Scientist: The target is a pyocin activator PrtN family protein from Pseudomonadota: MNTNFALLARFESPTINLKDVTEEFFGIRINTAMMKIKAKEFPVPTFKLMAEQRCPTFIKVEDLAAYIDKQHAEAKAEWQSVNGC

The starting design is a 74-residue minibinder: HSSEELQELIREAKEVKEDYQKLYALYHYFKAKAKKAGGKKKENLKLIIEQAKEYMAEDKKRLAEIIEEIIALQ

Where do they meet?

Colleague: The binder's first helix lies along target G27, I28, T32, M35 and A39, while its second reaches N31, M35 and K38. All structures and effects here come from comparing computed models, not from measurement.

Scientist: What does the first trial, L23E with A52Q, do?

Colleague: It is expected to reduce affinity. Binder L23 packs against target T32, and A52 against M35. With both made polar, the model cannot place the binder reliably.

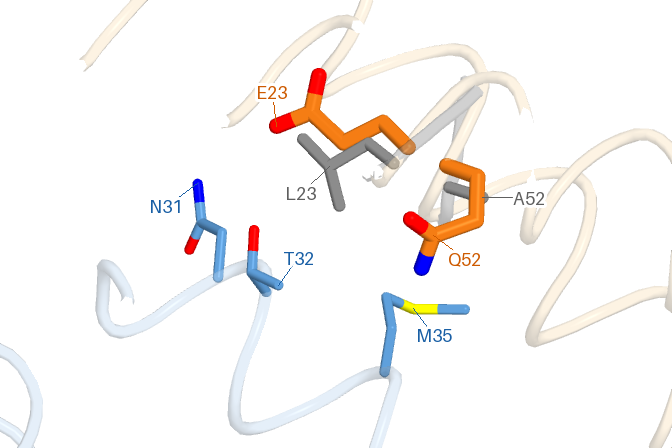
L23E and A52Q near target N31, T32 and M35, with old side chains gray, new ones orange and target residues blue. Here and below, any dashes link polar atoms that lie close in one sampled model; the text follows the consensus of the predictions, so the two can differ.

Scientist: And L23E with A52V?

Colleague: Again a poorer predicted binder, with no dependable pose. Keeping position 52 nonpolar is no rescue, which casts suspicion on a charge beside target T32, though L23E is never tried alone.

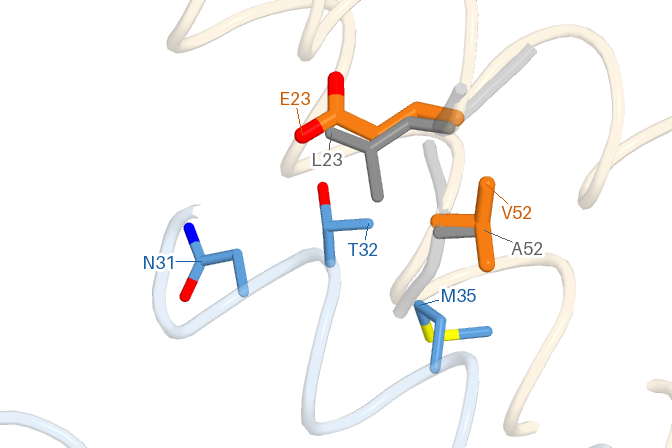
L23E and A52V near target N31, T32 and M35.

Scientist: What about K41E?

Colleague: It is predicted to bind far more tightly and becomes the current lead. Neither residue at this second-helix position steadily touches the target, so contacts don't explain the gain.

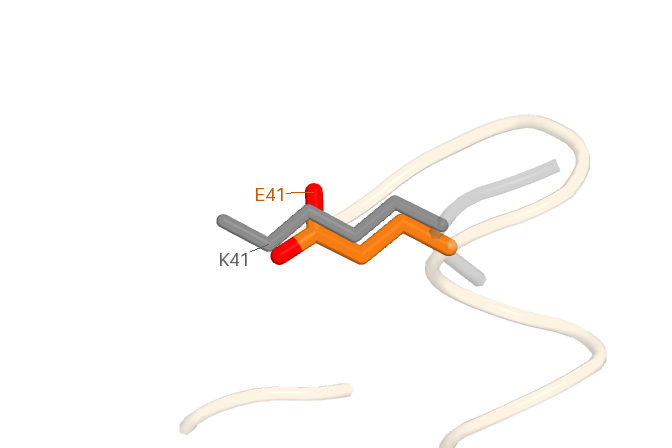
K41E, with no target residue close enough to draw.

Scientist: Next is D19Q, K22Q and Y55M.

Colleague: The predicted effect is strongly negative. In the current lead, D19 hydrogen-bonds to target T32, K22 lies against I28 and T32, and Y55 against N31 and M35. The variant shifts to target M1 and F5, perhaps because those anchors are gone.

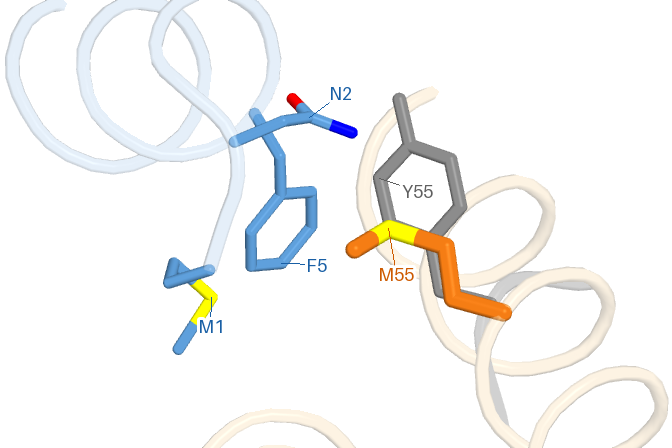
Y55M with target M1, N2 and F5.

Scientist: And Y55L alone?

Colleague: It is expected to be a weaker binder. The pose changes again, with leucine on target F5, suggesting that the tyrosine helps hold this design against N31 and M35.

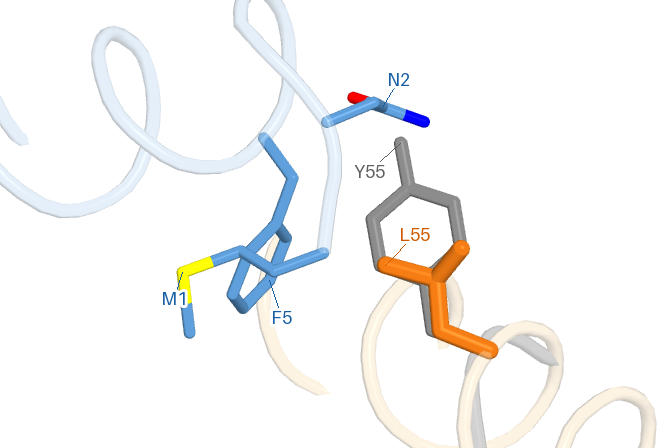
Y55L with target M1, N2 and F5.

Scientist: How about E15I with Y55L?

Colleague: That pair is expected to enhance affinity, and both changes are kept. Binder E15 sits near the like charge of target E23, whereas isoleucine packs against that residue. L55 now stays on N31 and M35. Since Y55L alone does worse, E15I makes the difference, probably by replacing repulsion with packing.

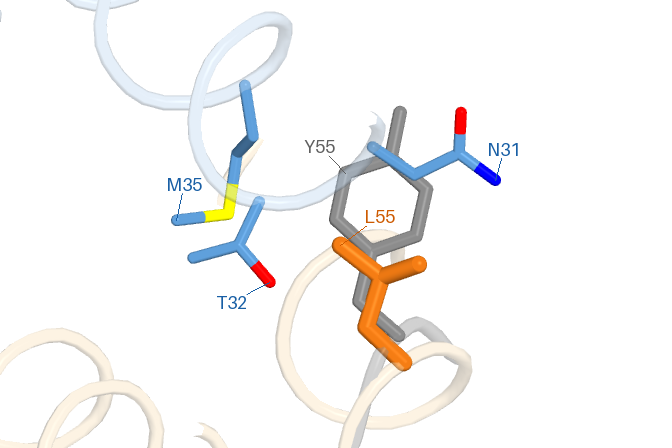
Y55L with target N31, T32 and M35.

Scientist: What follows from Y29F, Q51M and L55H?

Colleague: A much poorer predicted binder, with no reliable placement. Phenylalanine lacks the hydroxyl through which Y29 likely hydrogen-bonds to target E41. Q51 and L55 both rest on target M35, and histidine brings polarity there. Any of these could be responsible.

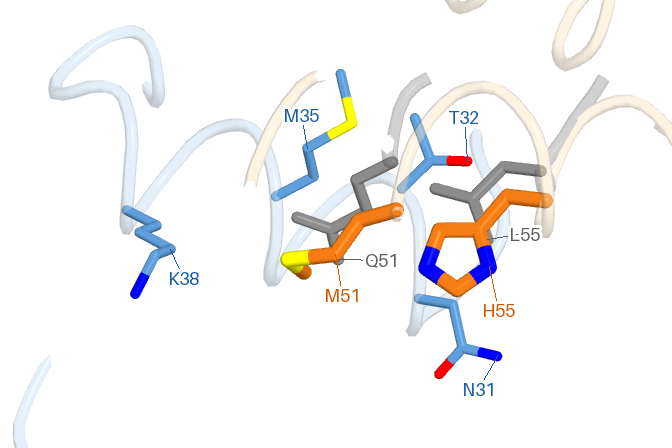
L55H and Q51M near target N31, T32, M35 and K38.

Scientist: And I15V, L55S and D59E?

Colleague: They are predicted to bind more weakly than the current lead. Valine touches target R29 instead of E23, and the small serine keeps N31 but loses M35. Binder E59 preserves the salt bridge to R29, so lost packing seems the likelier cause.

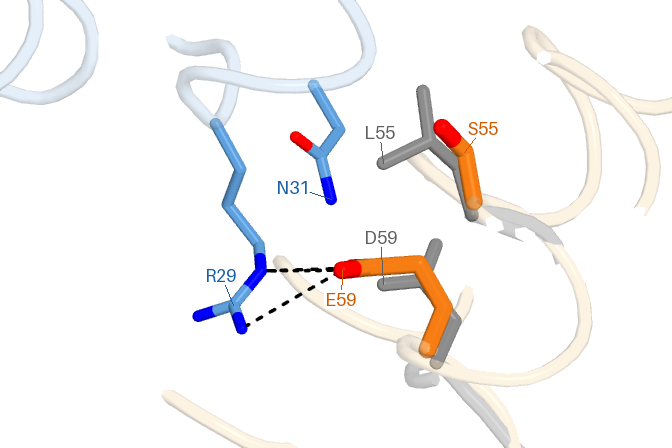
L55S and D59E with target R29 and N31.

Scientist: What do L23N and I48M do?

Colleague: They are expected to reduce affinity sharply. Binder L23 covers target T32 and M35, and I48 covers M35 and A39. A polar amide and a more flexible chain may suit this largely nonpolar patch poorly, and the pose becomes uncertain.

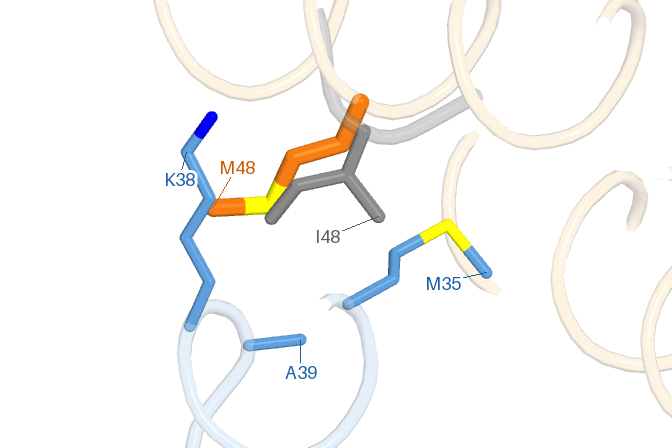
I48M with target M35, K38 and A39.

Scientist: Then V16N, E18R and L23Q?

Colleague: The predicted effect is heavily negative, again without a trustworthy pose. V16 packs against target R29, while E18 only grazes G27. Once more a polar residue replaces L23, though the other changes may contribute.

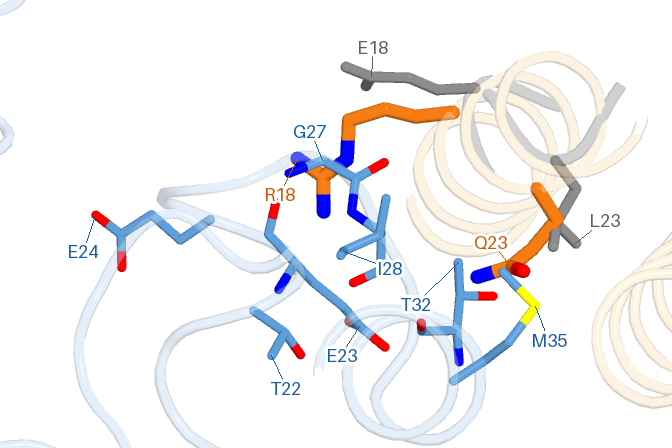
L23Q and E18R near target G27, I28, T32 and M35.

Scientist: How does the trial with Q51W, L55V and R62E go?

Colleague: It is expected to be a far weaker binder, and the model finds no settled arrangement. Tryptophan may crowd target M35, and valine has less reach than leucine. R62 only brushes target R29, but its charge reversal cannot be ruled out.

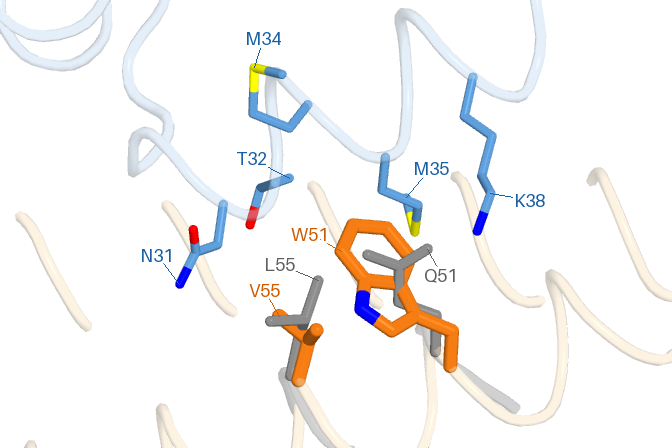
Q51W and L55V near target N31, M34, M35 and K38.

Scientist: What about E18N, K22E and K36T?

Colleague: Together they give a better predicted binder and the new current lead. N18 hydrogen-bonds to the backbone of target G27, which E18 hardly reaches. Position 22 gives up a backbone bond to F26 but stays on I28 and gains a salt bridge with target K36. The binder's own position 36 makes no steady contact either way. The new polar pairings plausibly outweigh some lost packing on R29 and M35.

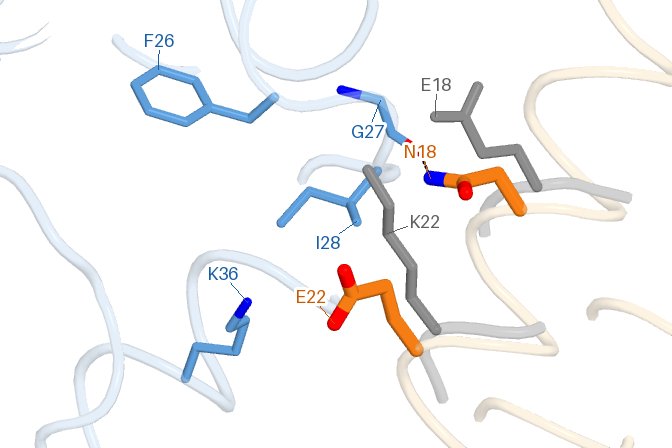
K22E and E18N with target F26, G27, I28 and K36.

Scientist: And D19Q, E22D and L23N?

Colleague: That variant is predicted to bind much more weakly, with no credible pose. D19 hydrogen-bonds to target T32 and the R29 backbone, a fit that the longer, neutral glutamine may miss. Aspartate at 22 may fall short of target K36, and the leucine on T32 is gone too.

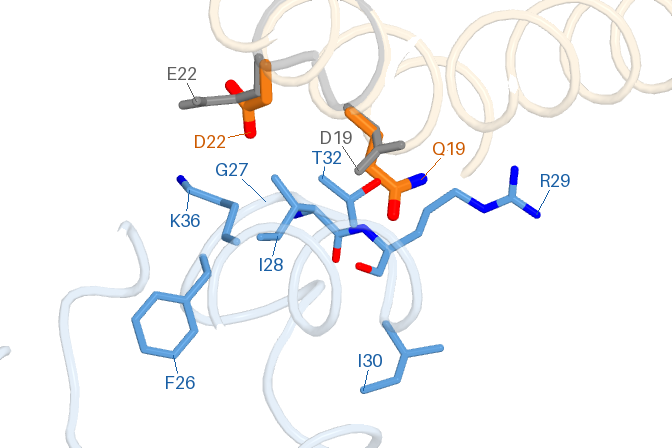
D19Q and E22D near target I28, R29, T32 and K36.

Scientist: What happens with R11K and K40E?

Colleague: Predicted affinity is about the same, so neither is kept. Lysine loses R11's salt bridge to target E23, and position 40 has no steady contact before or after. Either the bridge matters little, or new packing of binder L23 and I48 on M35 offsets it.

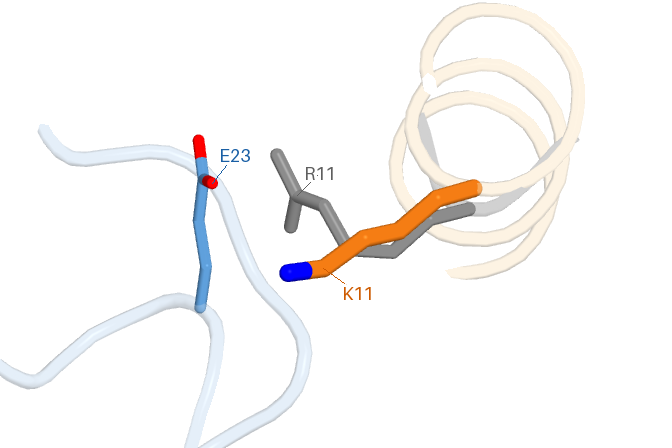
R11K with target E23.

Scientist: And A32E?

Colleague: The predicted effect is neutral, and the current lead stands. Neither side chain steadily engages the target, although binder I48 picks up contact with M35.

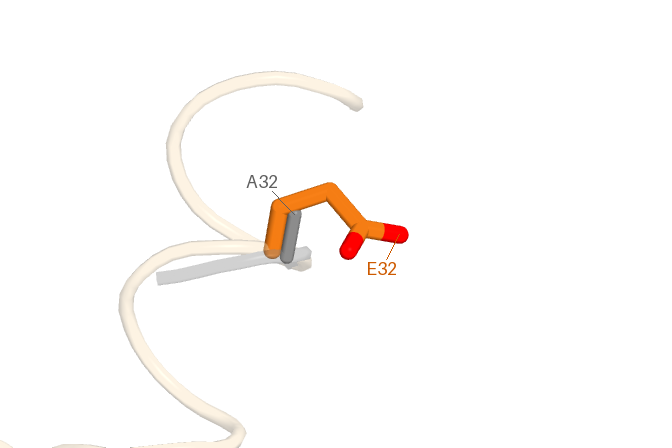
A32E, with no target residue near enough to show.

Scientist: What about Y29K, F30Q and K53A?

Colleague: They are expected to enhance affinity and are carried forward. Y29 scarcely meets target E41 in the current lead, but K29 forms a salt bridge with it, as binder K33 now does too. Q30 largely gives up the phenylalanine's packing on A39 and E41, and position 53 stays out of steady contact. Charge matching may explain the gain, though no change is isolated.

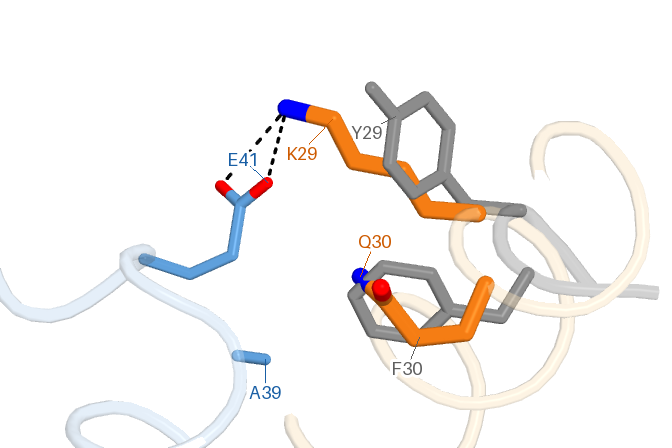
F30Q and Y29K with target A39 and E41.

Scientist: Which design is best overall?

Colleague: That one, a far better predicted binder than the start, with a confidently modelled interface: HSSEELQELIREAKIVKNDYQELYALYHKQKAKAKTAGGKEKENLKLIIEQAAELMAEDKKRLAEIIEEIIALQ

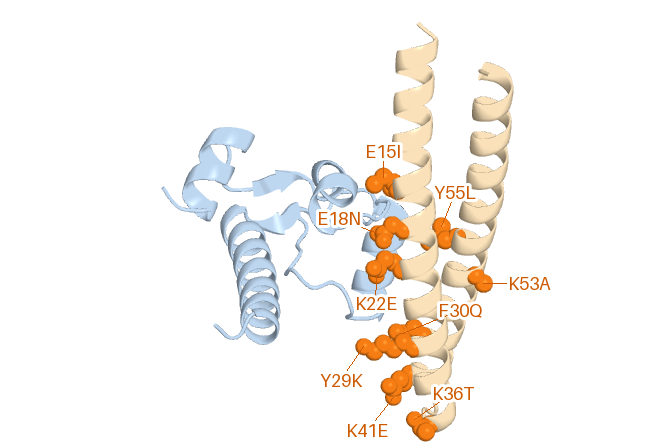
The final complex, with the target pale blue, the binder pale orange and side chains that differ from the start as orange spheres.

Scientist: So what does this target want from a binder?

Colleague: The predictions favor nonpolar packing in the middle: binder L23 on target T32, with L26, I48 and L55 around M35, joined by Q51. Along target G27 to T32, they favor short hydrogen-bonding side chains, N18 and D19. Around these come opposite charges: binder E22 for target K36, D59 for R29, and K29 and K33 for E41. Isoleucine suits position 15, and glutamate at binder 41 helps for reasons the contacts don't reveal.

They argue against an acid at 15 facing target E23, polar residues at 23 or 55, and glutamine at 19, although these warnings rest mostly on combined changes.